# Changing a minibinder against a Spirosoma DMP19 domain protein

The target is a DNA mimic protein DMP19 C-terminal domain-containing protein from Spirosoma.

Target sequence: MPKSTYQDAIKNLDFANVVLTELPNEVGSRINDLIATFPDKEDQIIELLPYTIRLVYVIGELESVIGNDGLLSIFINYDKNQVDRFETAVEQSSHKKYLSLFKKARSLAESKYQLKDGINLADDLPEADIEEVFGYKIIDKIETIEEQMNELQDKGEYWNKIEALYEKSLNK

Starting binder: SEEEDEKLFDKMIDVLFPDIVSDDYDQEEVSRLMKKLSPEQRKKTLKMYTNVIEDPDPEFLAELERLANQ

Computed backbone of the complex, before any changes:
């Protein structure tokens, strides 16, 4: 089988015929398949994505992780660079309340475990009891933040900038 | 003790974030508890404040900076 580069695969991505309501799912599916094909290239793949597609993907991944594993898992299973990427994408979506909630959760988590480049908490402290690391007070506050972020997500309000940018990119 | 210090820091979290969905907190309560915190915990508190609070009151930020550098 000929060896494709991930750069070639990115150049072949085409979302022009994907309707806006399906764009998050289609972007998520295709980019995750690409990362599975080149698992050591995840960061490079994400950085090479067109700006609007990168936002759709990163925000979609954030929503999926929170929904499946909870908000606290962001600060357990991701390193500092990956969490910074989530925060930057939330900021670029221009939803101030969602960003404020994300920053509060991150600050609460980091008060108990400082994020590090290149290694997440789970790999750094593989035998640690999560409840002992964070404590019930911090966990409860992060769960409350998660509930509020899910309410904002269900209303769809934080996608508005991304949708506008995508529609503009199609017309130019 | 370390245990007493952690309890004070946990209390600061409650005082700084009494309502997790807003930035409403009692500046006098934060200041009073800041003075009881260890120097390390004061620096943690300042970092949390600057990372989280949108458009902070410049006079109160200056007070927190002063206390964190004592």
């Amino acid at each position: 089988m000929p060896k494709s580069t991930y750069q070639d695969a990115i150049k072949n991505l085409d979302f022009a015929n994907v309707v806006l309501t399906e764009l998050p799912n289609e972007v998520g599916s295709r980019i995750n398949d690409l990362i599975a094909t080149f698992p050591d290239k995840e960061d490079q793949i994400i950085e090479l994505l067109p700006y609007t597609i990168r936002l759709v993907y990163v925000i979609g991944e954030l929503e999926s992780v929170i929904g499946n594993d909870g908000l606290l898992s962001i600060f357990i299973n991701y390193d500092k660079n990956q969490v910074d990427r989530f925060e930057t994408a939330v900021e670029q979506s221009s939803h101030k309340k969602y960003l404020s909630l994300f920053k509060k959760a991150r600050s609460l988590a980091e008060s108990k475990y400082q994020l590090k480049d290149g290694i997440n908490l789970a790999d750094d402290l593989p035998e640690a009891d999560i409840e002992e690391v964070f404590g019930y007070k911090i966990i409860d506050k992060i769960e409350t933040i998660e509930e509020q972020m899910n309410e904002l997500q269900d209303k769809g309000e934080y996608w508005n900038k991304i949708e506008a940018l995508y529609e503009k990119s199609l017309n130019k | 003790s370390e245990e007493e210090d952690e309890k004070l820091f946990d209390k600061m979290i409650d005082v700084l974030f009494p309502d997790i969905v807003s930035d409403d907190y009692d500046q006098e309560e934060v200041s009073r508890l800041m003075k009881k915190l260890s120097p390390e915990q004061r620096k943690k508190t300042l970092k949390m404040y600057t990372n989280v609070i949108e458009d902070p009151d410049p006079e109160f930020l200056a007070e927190l900076e002063r206390l964190a550098n004592q």

All structures and binding effects described here come from prediction rather than experiment.

## Asp14Gln/Phe17Gln/Asn51Asp/Val52Tyr

In the binder's first helix, Asp14 forms salt bridges with target Lys137 and Lys141, while Phe17 rests against target Lys104 and Leu108. In its third helix, Asn51 grazes target Lys103 and Val52 meets Lys104.

Predicted affinity falls sharply, and no reliable complex emerges. Losing both a negative charge and an aromatic ring probably hurts, though the changes cannot be separated.

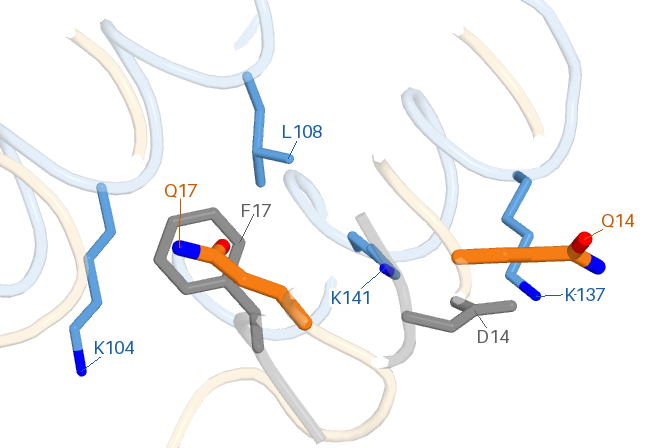
Phe17Gln and Asp14Gln near target Lys104, Leu108, Lys137 and Lys141, with old side chains gray, new ones orange and target residues blue. Throughout, dashed lines are the polar contacts of just the one model drawn; the discussion ignores those that don't recur across predictions.

## Glu6Ala/Lys11Phe/Ile20Leu/Lys47Gly

Binder Glu6 pairs with target Lys112, Lys47 hydrogen-bonds to target Gln114, and Lys11 has no lasting partner. Ile20, in a loop, lies against target Thr144 and Ile145 and bonds to Lys104 through its backbone.

This candidate ranks far lower, with no dependable binding mode. Alanine and glycine cannot make those polar contacts, and glycine may also loosen the third helix.

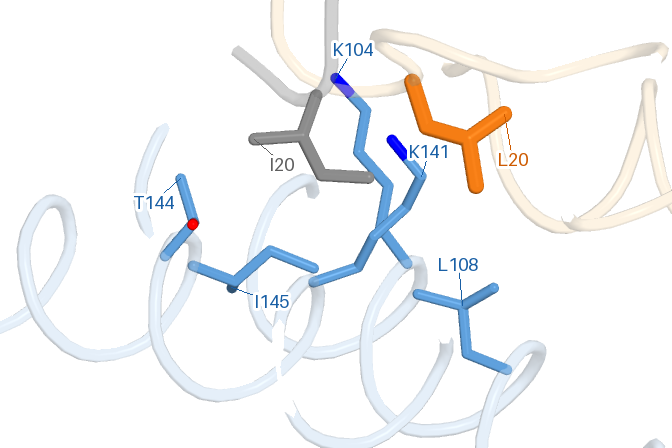
Ile20Leu beside target Lys104, Thr144 and Ile145.

## Ile20Leu/Val21Asp/Val52Thr/Arg66Glu

Next to Ile20, binder Val21 touches target Gln148 and makes a backbone hydrogen bond to Lys97. Val52 sits against target Lys104, and Arg66 is outside the interface.

The combination is expected to enhance affinity and becomes the running best. Leu20 and Thr52 keep their predecessors' contacts, while Asp21 forms a salt bridge with target Lys97. Binder Asp10 loses its bridge to target Lys112. The new charge pair is a plausible source of the gain, though it is not isolated. Leu20's presence here also suggests it did not sink the previous candidate.

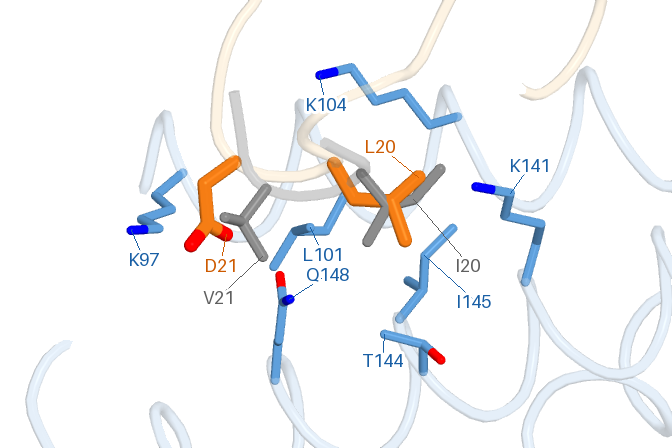
Ile20Leu and Val21Asp near target Lys97, Lys104, Ile145 and Gln148.

## Pro18Lys/Asn51Ser

Binder Pro18, at the end of the first helix, makes no steady contact, and Asn51 only brushes target Lys103 and Ser107.

The pair outperforms the running best in silico and is kept. Neither new residue adds a contact, but binder Leu20 trades target Thr144 for Gln148 and gains a backbone bond to Lys97. Binder Ile13 and Asp14 let go of target Lys141. Removing the rigid proline may allow the loop to settle differently.

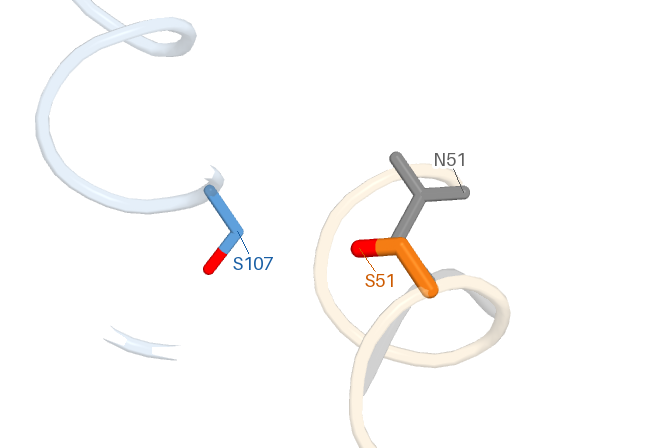
Asn51Ser beside target Ser107.

## Leu20Met/Thr52Asn

Binder Leu20 now rests on target Ile145 and Gln148, with backbone bonds to Lys97 and Lys104. Thr52 lies against target Lys104.

These changes are expected to reduce affinity greatly. Asn52 adds hydrogen bonds to target Ser107 and the Lys104 backbone, but Met20 gives up Lys97 and swaps Gln148 for Lys141. Binder Ile13 also leaves target Leu108. The new polar bonds apparently cannot make up for a shifted loop and lost hydrophobic contact.

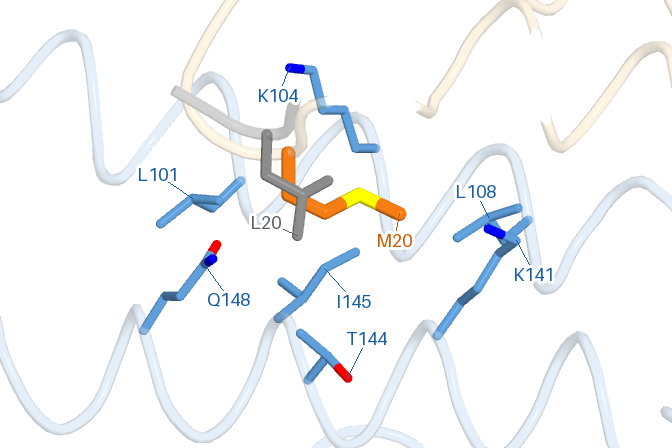
Leu20Met among target Lys104, Lys141, Ile145 and Gln148.

## Leu20Phe/Ser51Pro

Binder Leu20 holds the loop against target Ile145 and Gln148, whereas Ser51 makes only glancing contact with Lys103 and Ser107.

The candidate ranks lower. Phe20 spreads across target Leu101, Lys104, Lys141, Thr144 and Ile145, but loses the backbone bond to Lys104. Binder Lys44 and Lys47 lose their hydrogen bonds to target Ser111 and Gln114. Proline may distort the third helix that carries them, so the ring is not necessarily responsible.

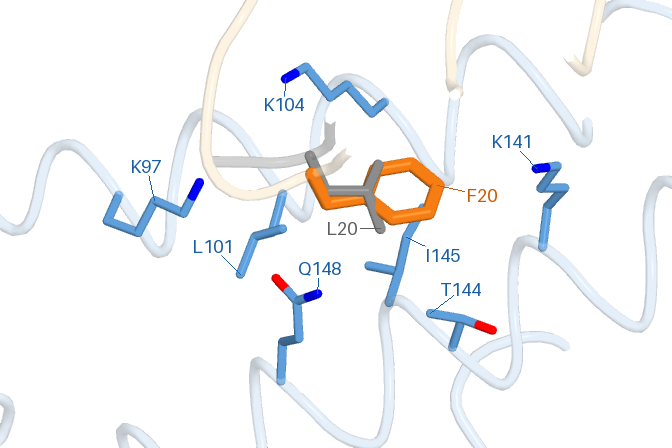
Leu20Phe surrounded by target Leu101, Lys104, Lys141, Thr144 and Ile145.

## Lys11Glu/Gln27Glu/Gln41Asn

These binder residues sit in the first, second and third helices respectively, and none touches the target consistently.

Predicted affinity rises, and all three changes are carried forward. The new residues also stay out of contact, yet binder Phe9 now reaches target Lys112, Ile13 reaches Lys137, and Met48 reaches Leu108. A more negative binder may suit this lysine-rich surface, although no direct interaction explains the gain.

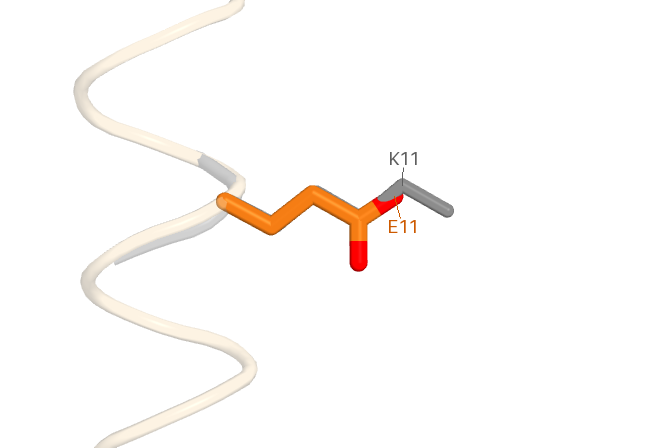
Lys11Glu, with no target residue close enough to be drawn.

## Asp14Glu/Phe17Glu/Ser22Asp

Binder Asp14 pairs with target Lys137, and Ser22 makes a backbone bond to Lys104. Phe17 covers target Lys104 and Leu108, with a backbone bond to Lys141.

The result underperforms badly in silico, and its placement is uncertain. Extra negative charge is apparently not enough: glutamate at 17 would put a carboxylate beside hydrophobic target Leu108.

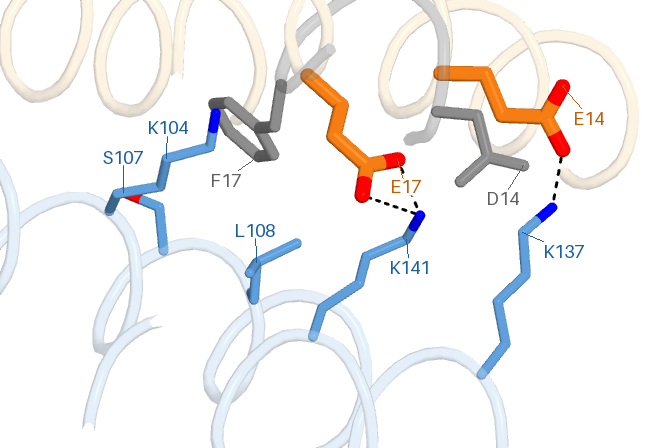
Phe17Glu and Asp14Glu near target Lys104, Leu108 and Lys137.

## Asp10Glu/Lys44Arg/Lys47Arg

Binder Asp10 leans on target Lys137. Lys44 contacts target Ser111 and bonds to its backbone, while Lys47 bonds to Gln114.

Predicted affinity falls despite the conserved charges. Glu10 and Arg44 keep the old contacts, but Arg44 brings its positive charge close to target Lys112, and Arg47 touches Gln114 without a hydrogen bond. Repulsion and the missing bond could both contribute.

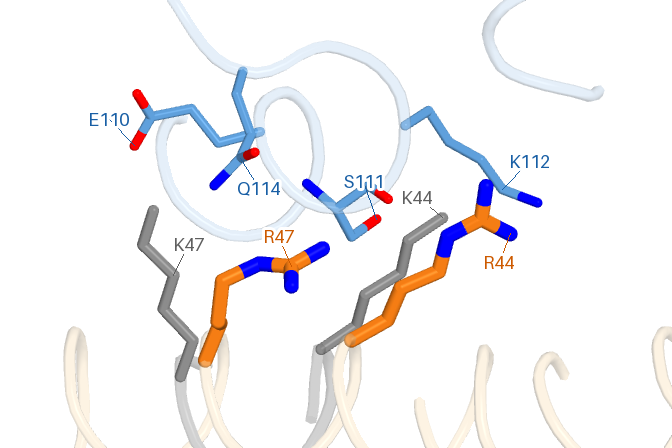
Lys44Arg and Lys47Arg beside target Ser111, Lys112 and Gln114.

## Asp10Glu/Phe17His/Asp19Glu

Binder Asp10 contacts target Lys137, Phe17 sits on Lys104 and Leu108, and the loop's Asp19 just skims Lys104.

This set ranks much lower and yields no trustworthy arrangement. Since the previous candidate still docks with Glu10, and position 19 is peripheral, histidine is the main suspect. Its smaller, more polar ring would cover target Leu108 less well.

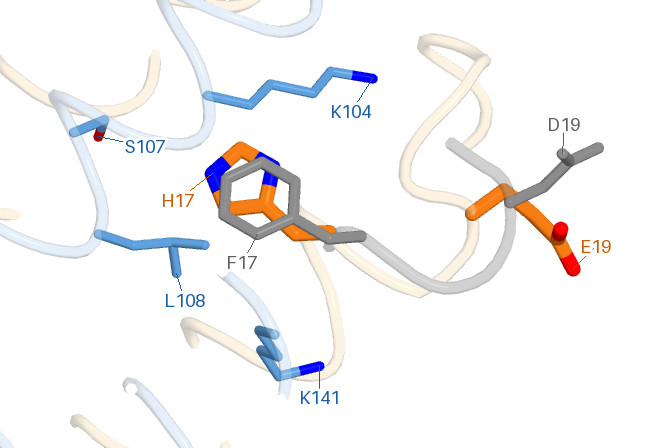
Phe17His and Asp19Glu near target Lys104 and Leu108.

## Phe9Tyr/Asp21Met/Thr52Val

Binder Phe9 lies against target Ser111 and Lys112, Asp21 pairs with Lys97, and Thr52 touches Lys104.

A large drop in affinity is predicted. Met21 reaches target Leu101 and Gln148 but cannot form the salt bridge. Val52 keeps its contact, while Tyr9 retains only Ser111. Target Lys112 switches from binder Glu6 to Asp10, and binder Ile13 leaves Leu108. Both the lost charge and a displaced first helix may matter.

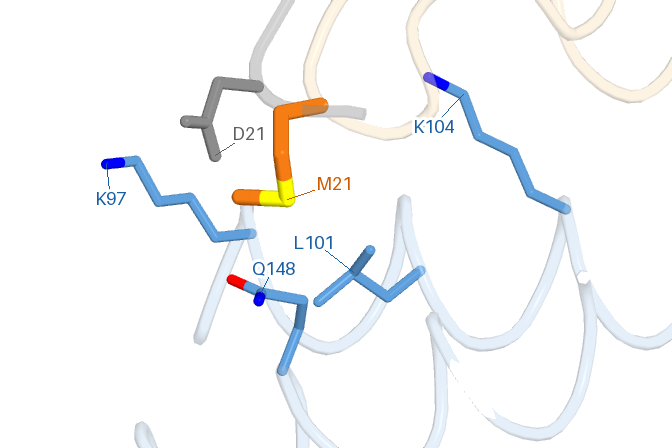
Asp21Met near target Lys97, Leu101 and Gln148.

## Glu6Arg/Phe9Tyr/Phe17Leu/Ser51Thr

Binder Glu6 and Phe9 both engage target Lys112, Phe17 covers Lys104 and Leu108, and Ser51 sits at the edge near Ser107.

The candidate falls far behind in silico, without a credible docked structure. Arg6 would replace attraction to target Lys112 with repulsion, and leucine offers less flat surface than phenylalanine. Either could be costly.

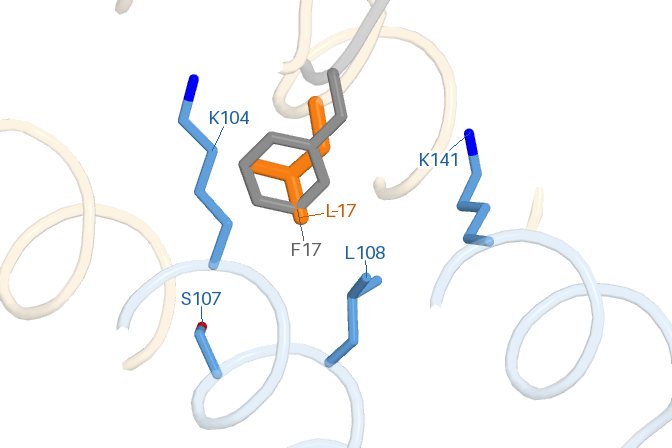
Phe17Leu beside target Lys104 and Leu108.

## Phe9Tyr/Asp14Glu/Leu20Ile

Binder Phe9 meets target Ser111 and Lys112, and Asp14 pairs with Lys137. Leu20 contacts target Ile145 and Gln148, bonding to Lys97 and Lys104 through its backbone.

Predicted affinity drops steeply. Glu14 pairs with target Lys141 instead, and Ile20 loses Lys97 and Gln148. Tyr9 again lets go of Lys112, which again switches from binder Glu6 to Asp10. The repeated pattern suggests that tyrosine's hydroxyl disturbs the seating of the first helix.

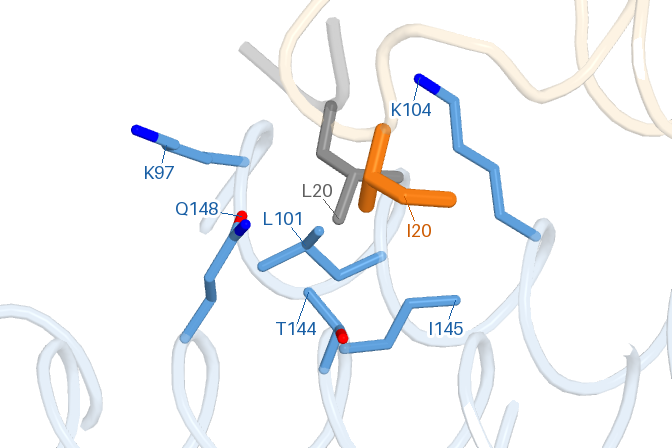
Leu20Ile near target Lys97, Lys104, Ile145 and Gln148.

## Leu20Ile/Asp21Leu/Thr52Val

Binder Leu20 and Asp21 both hold target Lys97, by a backbone bond and a salt bridge respectively. Thr52 rests on target Lys104.

This candidate ranks lower. Ile20 trades target Gln148 for Thr144, Leu21 makes only faint contacts, and Val52 stays on Lys104. Neither loop residue now holds Lys97, which probably weakens that end of the interface.

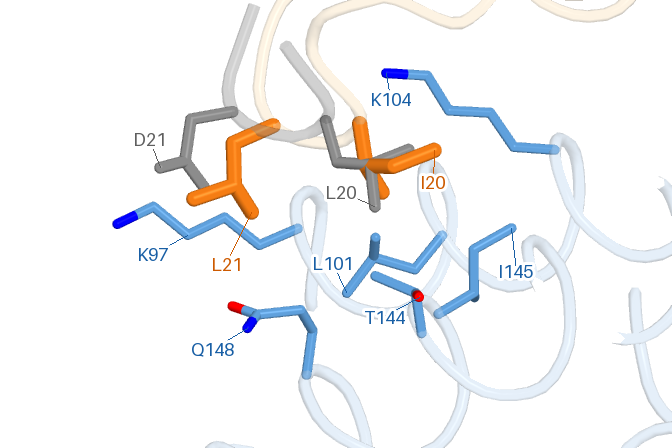
Leu20Ile and Asp21Leu near target Lys97, Thr144, Ile145 and Gln148.

## Phe17Arg/Asp19Asn/Leu20Asp/Met48Leu

Binder Phe17 and Met48 share target Leu108, with Met48 also on Ser107. Leu20 lies against target Ile145, and Asp19 grazes Lys104.

The changes are expected to reduce affinity severely, and no convincing complex forms. Arg17 would sit among target lysines and Asp20 against Ile145, so both probably mismatch their surroundings.

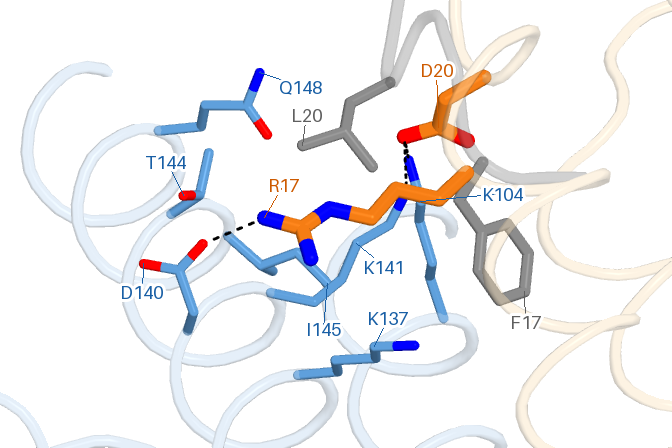
Phe17Arg and Leu20Asp near target Lys104, Lys141 and Ile145.

## The overall best

The best design ranks far above the start and has a confidently predicted interface. It carries Lys11Glu/Pro18Lys/Ile20Leu/Val21Asp/Gln27Glu/Gln41Asn/Asn51Ser/Val52Thr/Arg66Glu.

Final binder: SEEEDEKLFDEMIDVLFKDLDSDDYDEEEVSRLMKKLSPENRKKTLKMYTSTIEDPDPEFLAELEELANQ

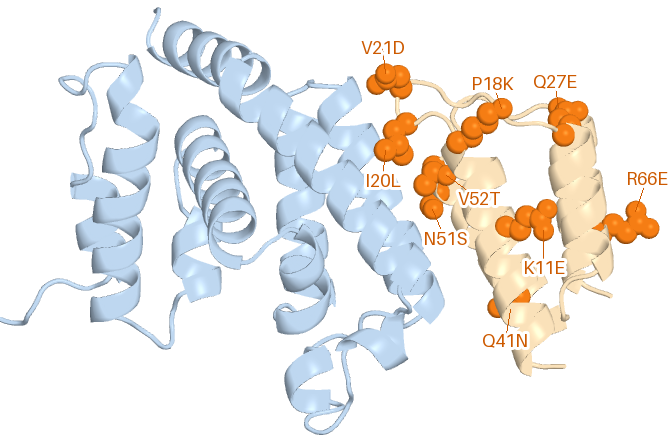
The final complex, with the target pale blue, the binder pale orange and side chains that differ from the start as orange spheres.

## What this target wants

The predictions favor hydrophobic side chains over target Leu108, Ile138 and Ile145, supplied by binder Ile13, Phe17, Leu20 and Met48. Every candidate replacing Phe17 loses a reliable binding mode, although each includes other changes. Phenylalanine is also favored at 9 and leucine at 20.

Around that core, the predictions favor acids facing lysines: binder Glu6 with target Lys112, Asp14 with Lys137, Asp21 with Lys97 and Asp23 with Lys104. The binder loop should keep its backbone bonds to target Lys97 and Lys104, with a compact threonine at 52. Binder Lys44 and Lys47 suit target Ser111 and Gln114.

They disfavor charged or polar residues in the hydrophobic core, added positive charge near target lysines, tyrosine at 9, nonpolar replacements for Asp21, and proline or glycine in the third helix. Because every candidate combines changes, these preferences remain inferences.